Shaping a minibinder against a PemK/MazF family toxin

The binder covers a patch of strands and loops on its target, a PemK/MazF family toxin from a type II toxin-antitoxin system of Verrucomicrobiota. The strands offer a largely hydrophobic surface alongside a positively charged lysine and arginine, while the loops offer aliphatic side chains and backbone groups for hydrogen bonding.

Target sequence: MRLVAYSSIAGAELPNLVGLQDEKLGALPTVLVCPLKGGIALTSLRVEVQWAGKSLIGCPELAQPIRRTALQAKGWLEEEPSRKIMERFQLLLAR

Starting binder, a helical design of 87 residues: SEEEFEEDLRFILYVMDSDDLEDAVIDTIRSLSFFFENGEVSEEEALRVAARVIKERFPSYSEEEILELLREAYPEVMEELEEERNQ

Here is the predicted structure of the unmutated complex.
């Protein structure tokens, strides 16, 4: 499953968020997202992602819901970083 | 609600890489454009909330100074966005 990369800034070339849910749920008014930021430290929960030759860090521990209308889709993450992000997010869920 | 809008904007500002107040002002206006299409907040309300949120990150500036910067940039940034959407 590939996750969608979003920008919260209209017209930005790089994403700054990644969606943590199946886009078959695209009719829902909110999306669970986590940051996709450059220049921050990797941790055991964070995942490095390459986007258009740039290194960004997905931060599933900082997941937060946001309105779908506040987001602009920029494309799809590759399969492997998508899988890793979801695996790391699942480590945060109660057992 | 205005509280939900403010919380969304605070999160959005956190994920921005803007270390410069002027870039933060421009990028925030570009983010605000997504909220106007819903009719949920007026432009005047949105700029006042944005000034308050930006001040949290740039506390050496007064809320009024930030609001003035937002007001000065707003028409130009919105015009640029309209041109981009028509391309």
């Amino acid at each position: 499953m590939r996750l969608v990369a979003y920008s919260s800034i209209a017209g930005a070339e790089l994403p700054n968020l990644v969606g943590l849910q199946d886009e078959k749920l695209g009719a829902l008014p909110t999306v669970l997202v986590c940051p996709l930021k450059g220049g921050i430290a990797l941790t055991s929960l964070r995942v490095e992602v390459q986007w258009a030759g740039k290194s960004l860090i997905g931060c599933p521990e900082l997941a937060q819901p946001i309105r779908r209308t506040a987001l602009q889709a920029k494309g799809w993450l590759e399969e492997e970083p998508s899988r890793k992000i979801m695996e790391r997010f699942q480590l945060l869920l109660a057992r | 609600s205005e509280e939900e809008f403010e919380e969304d904007l605070r999160f959005i500002l956190y994920v921005m890489d803007s270390d410069d107040l002027e870039d933060a002002v421009i990028d925030t206006i570009r983010s605000l454009s997504f909220f106007f299409e819903n009719g949920e907040v007026s432009e005047e309300e949105a700029l006042r909330v944005a000034a308050r949120v930006i001040k949290e990150r740039f506390p050496s500036y007064s809320e009024e100074e930030i609001l003035e910067l937002l007001r000065e940039a707003y028409p130009e940034v919105m015009e640029e966005l309209e041109e981009e959407r028509n391309q």

All structures and binding outcomes here are computed, and none has been measured. Each mutant is made from the best design so far and compared with it, and its substitutions are kept only where stated.

Are F11I and E40Y together a gain, a loss or a wash? Prediction: a large loss. The binder's Phe11 lies against the target's Leu17, Val33, Pro35 and Gln64, and its Glu40 forms a salt bridge with target Arg67. The mutant cannot be placed reliably on the target. Losing the ring, the charge or both could be responsible.

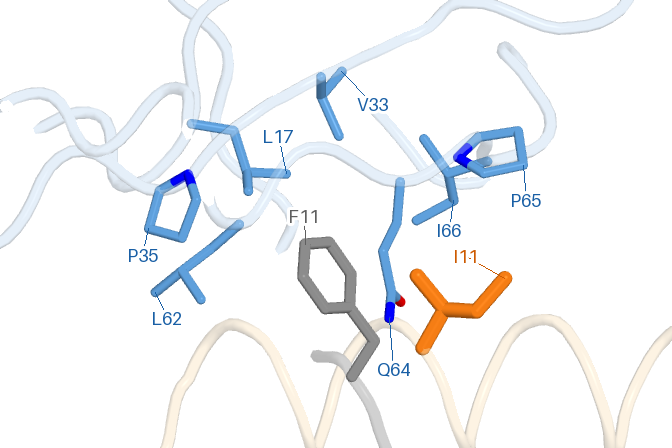
F11I near target Leu17, Val33, Pro35 and Gln64, with the old side chain gray, the new one orange and target residues blue. These views use one predicted model apiece and draw its polar contacts as dashes; the text goes by what most predictions agree on, which may be fewer bonds.

Does F35Y make the binder stickier? Prediction: yes, stickier. In the binder's second helix, Phe35 touches target Arg67 and Ala70, whereas Tyr35 touches only Ala70. A hydroxyl may suit these partly polar surroundings, but the contacts do not explain the gain. F35Y is kept.

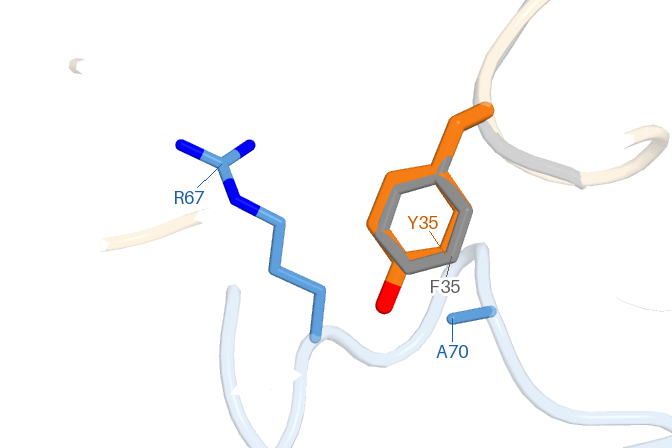
F35Y beside target Arg67 and Ala70.

Does the mutant with I12T, M16I and D27N show enhanced affinity? Prediction: no, diminished. Binder Ile12 rests on target Ser8 and Ile66, which the smaller, more polar threonine only grazes. Binder positions 16 and 27 still touch target Ile9. Weaker hydrophobic packing at position 12 is a plausible cause, though it is not isolated.

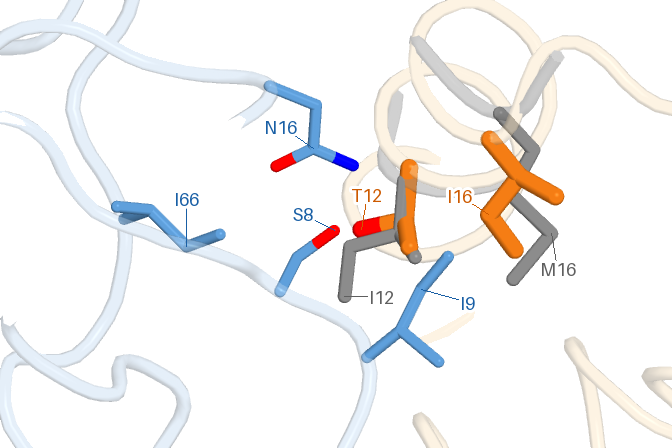
I12T and M16I with target Ser8, Ile9, Asn16 and Ile66.

Suppose D27N, R30Y and F34N are swapped in. Is that an upgrade for binding? Prediction: no, a steep downgrade. All three original residues touch target Ile9. Binder Arg30 also hydrogen-bonds to the backbone of target Ala10, and binder Phe34 covers target Ser8, Ala10, Ala70 and Gln72. No dependable pose emerges, perhaps because several holds on the target's loops change at once.

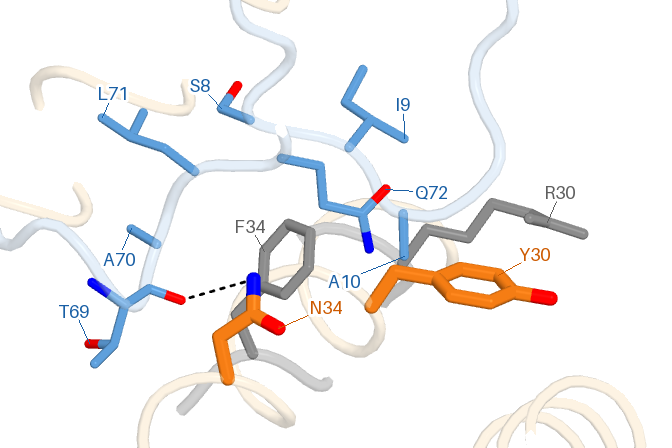
F34N and R30Y with target Ser8, Ile9, Ala10, Ala70 and Gln72.

Would you expect R30K, E40F and E84R to destabilise the complex? Prediction: yes, it is likely destabilised. Binder Lys30 lies against target Ile9 and Ala10 but lacks arginine's side-chain hydrogen bond to the Ala10 backbone. Binder Phe40 still touches target Arg67, without a salt bridge, and position 84 only brushes target Gly11 either way. Packing seemingly fails to replace the lost polar contacts.

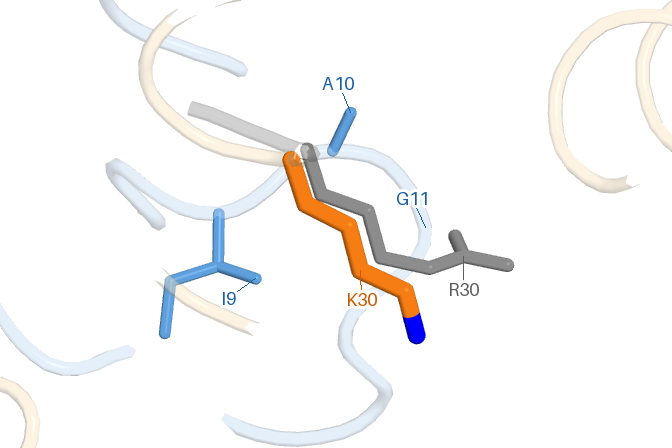
R30K beside target Ile9, Ala10 and Gly11.

A quick check on E7R with A24Q: gain, loss or wash? Prediction: a gain. Binder position 7 only skims target Gln64 before and after, and position 24 makes no lasting contact. Elsewhere, target Ile66 exchanges binder Ile12 for Phe11 as a partner. The contacts give no clear reason for the gain. Both substitutions are kept.

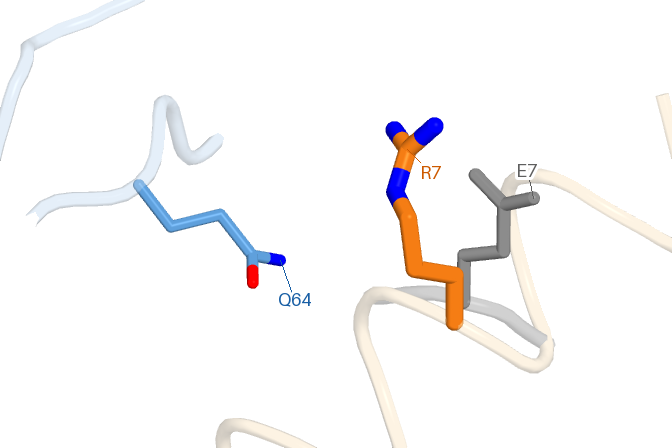
E7R beside target Gln64.

Do D8Y, N38L and E40L make the binder stickier? Prediction: no, far less sticky. Beforehand, binder Asp8 rests on target Ile66, Asn38 hydrogen-bonds to target Thr69, and Glu40 pairs with target Arg67. The mutant has no trustworthy pose. Leucine side chains can make neither polar contact, and removing two acids near an arginine may be costly.

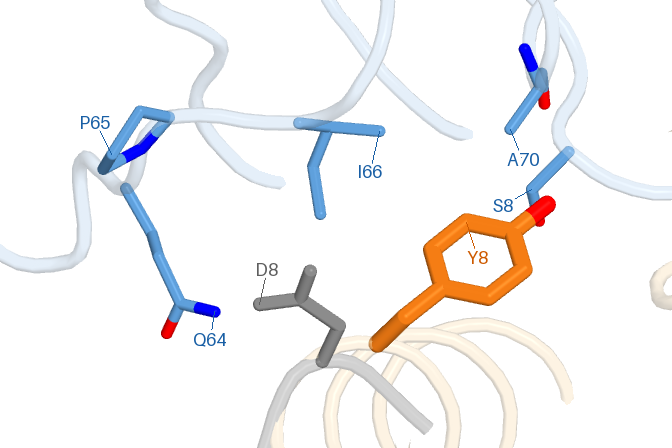
D8Y laid onto the earlier design's pose, near target Ser8, Gln64 and Ile66.

Does combining R7D, F11L and R30Y enhance affinity? Prediction: no, it is greatly diminished. Binder Arg7 hardly reaches the target, but Phe11 spans the hydrophobic strand surface and Arg30 bonds to the backbone of target Ala10. Those two are the likelier causes, although the mutant's placement is too uncertain to show new contacts.

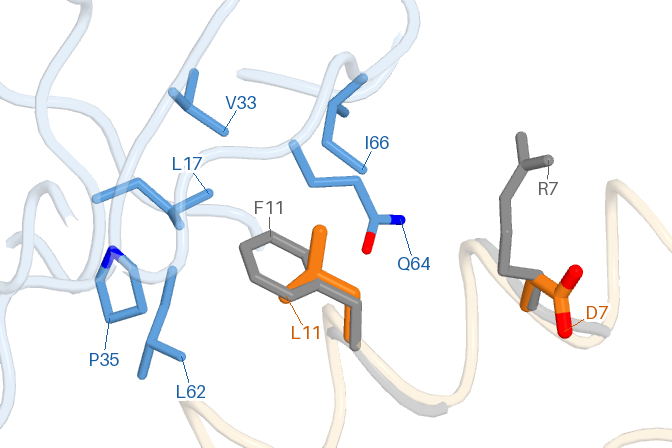
F11L and R7D laid onto the earlier design's pose, near target Leu17, Val33, Pro35 and Gln64.

Would swapping in F11V, M16V and Y35G be an upgrade? Prediction: no, a major downgrade. Binder Val11 keeps target Gln64 and Ile66 but loses Leu17, Val33 and Pro35, suggesting that it is too short. Binder Val16 loses a backbone hydrogen bond to target Lys37, and Gly35 trades packing on target Ala70 for a backbone bond to Thr69. Other contacts shift too, and a new salt bridge from binder Asp8 to target Arg67 does not rescue the mutant.

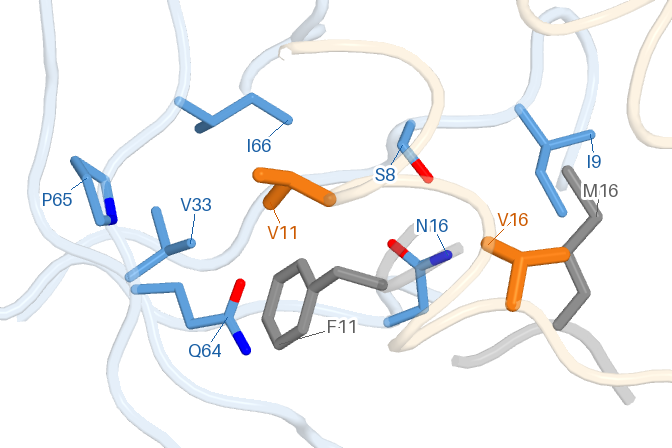
F11V and M16V with target Ile9, Val33, Gln64 and Ile66.

Would D17E and R30Y destabilise the complex? Prediction: yes, likely by a lot. Binder Glu17 gains a salt bridge with target Lys37. Binder Tyr30 lies against target Ile9 and Ala10 but loses arginine's hydrogen bond, while binder Tyr14 slips off target Pro35. The missing bond fits the earlier losses involving position 30, though D17E may also contribute.

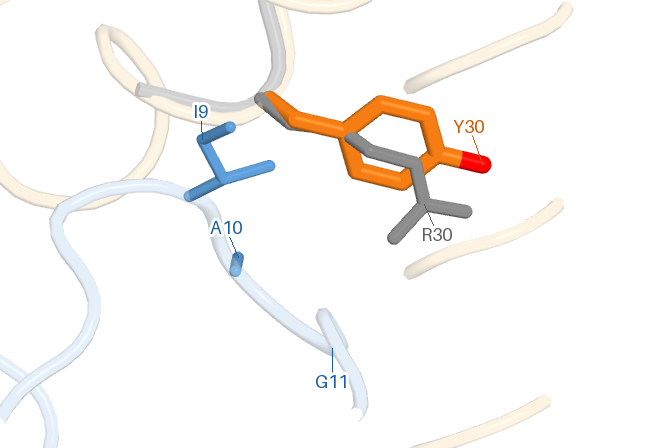
R30Y beside target Ile9, Ala10 and Gly11.

Gain, loss or wash for Y14F, M16I and Y35F? Prediction: a loss. Binder Phe14 keeps target Leu62 but gives up Pro35 and Lys37. Binder Ile16 keeps target Ile9 but loses the backbone bond to Lys37. Binder Phe35 still touches target Ala70, yet reverses an earlier favorable substitution. Any of the three could contribute.

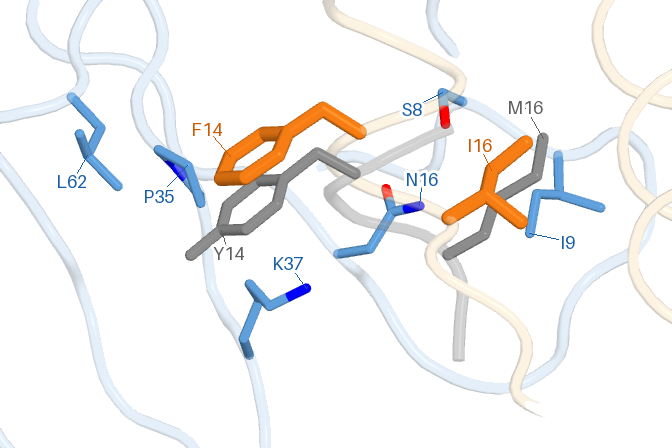
Y14F and M16I with target Ile9, Pro35, Lys37 and Leu62.

Do F34L, F36I and S60E make the binder stickier? Prediction: yes, stickier. Binder Leu34 holds target Ala10, Ala70 and Gln72 while releasing Ser8 and Ile9, so a ring seems unnecessary here. Binder positions 36 and 60 stay off the target. Target Thr69 gains packing from binder Asn38 and a hydrogen bond from Glu40, which may help. All three substitutions are kept.

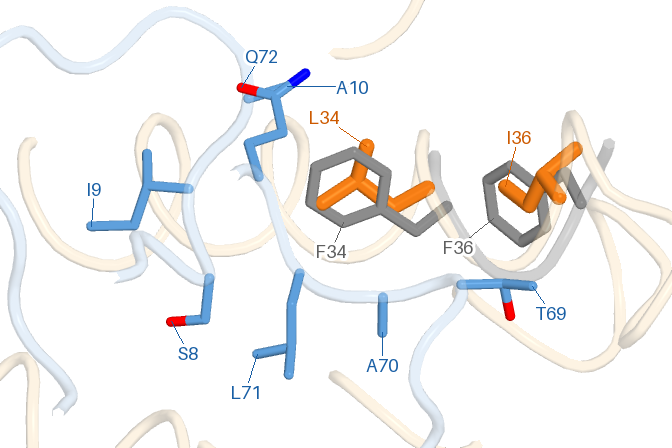
F34L and F36I with target Ala10, Thr69, Ala70 and Gln72.

Does the mutant with Y14F, D23K and E40D show enhanced affinity? Prediction: yes, enhanced. Binder Asp40, though shorter, preserves the salt bridge to target Arg67 and the hydrogen bond to Thr69. Binder Phe14 keeps target Leu62 and loses Lys37, binder Lys23 makes no lasting contact, and binder Ile12 regains target Ile66. Y14F has now appeared in both a loss and a gain, so its own effect is unclear. All three are kept.

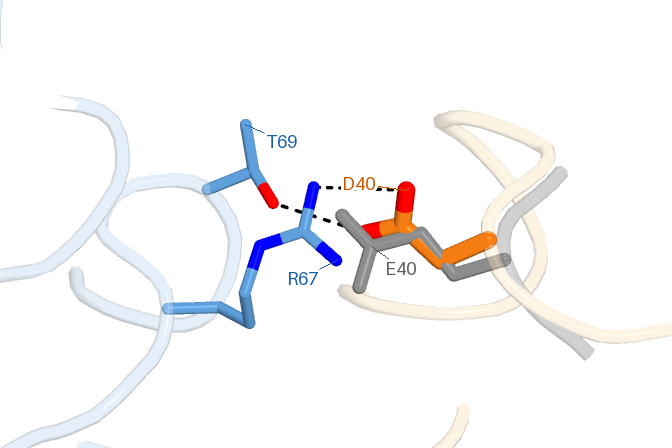
E40D beside target Arg67 and Thr69.

Suppose Y35F and N38H go in. Is that an upgrade? Prediction: no, more of a wash. Binder His38 reproduces asparagine's packing on target Thr69 and its hydrogen bond to that residue's backbone. Binder Phe35 keeps target Ala70 but loses Arg67. Either the hydroxyl matters little here or the substitutions offset each other.

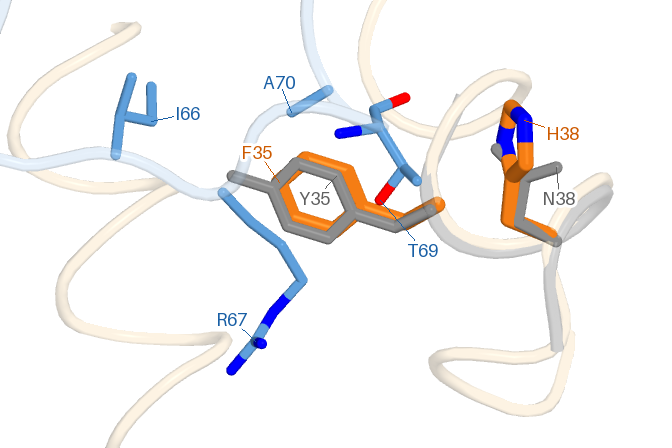
Y35F and N38H with target Arg67, Thr69 and Ala70.

Would you expect D27P to destabilise the complex? Prediction: no, stability likely stays about the same. Binder Pro27 rests on target Ile9 as aspartate does. Proline often disrupts helices but appears tolerated here, suggesting that this contact needs no charge.

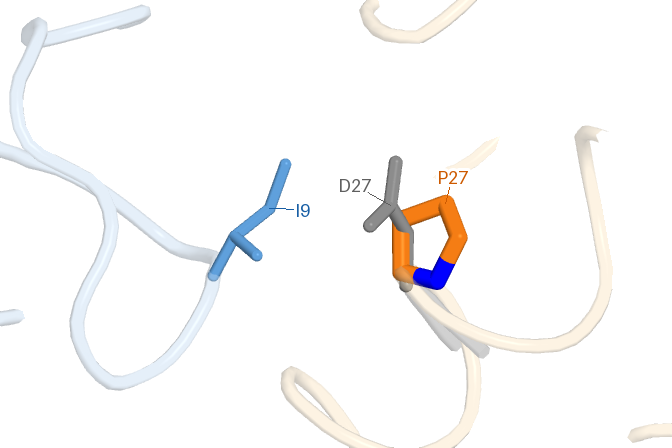
D27P beside target Ile9.

A quick check on D17S with S33G: gain, loss or wash? Prediction: a large loss. Binder Ser17 hydrogen-bonds to target Lys37, which aspartate only grazes, and binder Gly33 loses a faint touch on target Ala10. These contacts do not explain the drop. Glycine may loosen the second helix, or Asp17 may support the binder's loop.

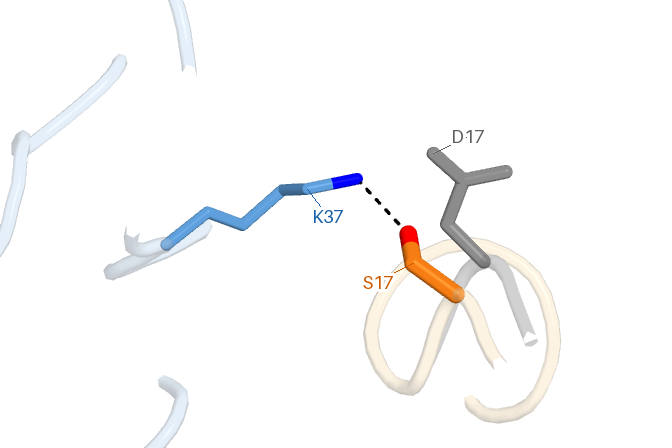
D17S beside target Lys37.

The best design overall carries E7R, Y14F, D23K, A24Q, F34L, F35Y, F36I, E40D and S60E. It is predicted to bind far better than the start, with a confidently modelled interface.

Final sequence: SEEEFERDLRFILFVMDSDDLEKQVIDTIRSLSLYIENGDVSEEEALRVAARVIKERFPEYSEEEILELLREAYPEVMEELEEERNQ

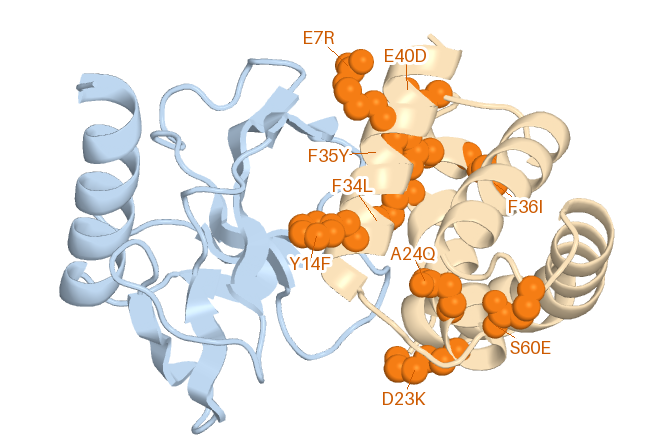
The whole final complex, with the target pale blue, the binder pale orange and side chains that differ from the start as orange spheres.

In the binder's first helix, the predictions favor hydrophobic side chains: Phe11 across target Leu17, Val33, Pro35, Gln64 and Ile66, supported by binder Ile12, Val15, Met16 and an aromatic ring at position 14. In the second helix, they favor Arg30 and Ser31 bonding to the backbone of target Ala10 and Ser8 respectively, leucine or phenylalanine at 34, tyrosine at 35, and a hydrogen-bonding side chain at 38 for target Thr69. In the following loop, they favor an acid at 40 facing target Arg67.

They disfavor smaller aliphatic residues at binder position 11, replacing Met16, Asp17 or Arg30, polar residues at 12 or 34, uncharged residues at 40, and glycine in the second helix. These cautions all come from mutants with several substitutions, so each remains an inference.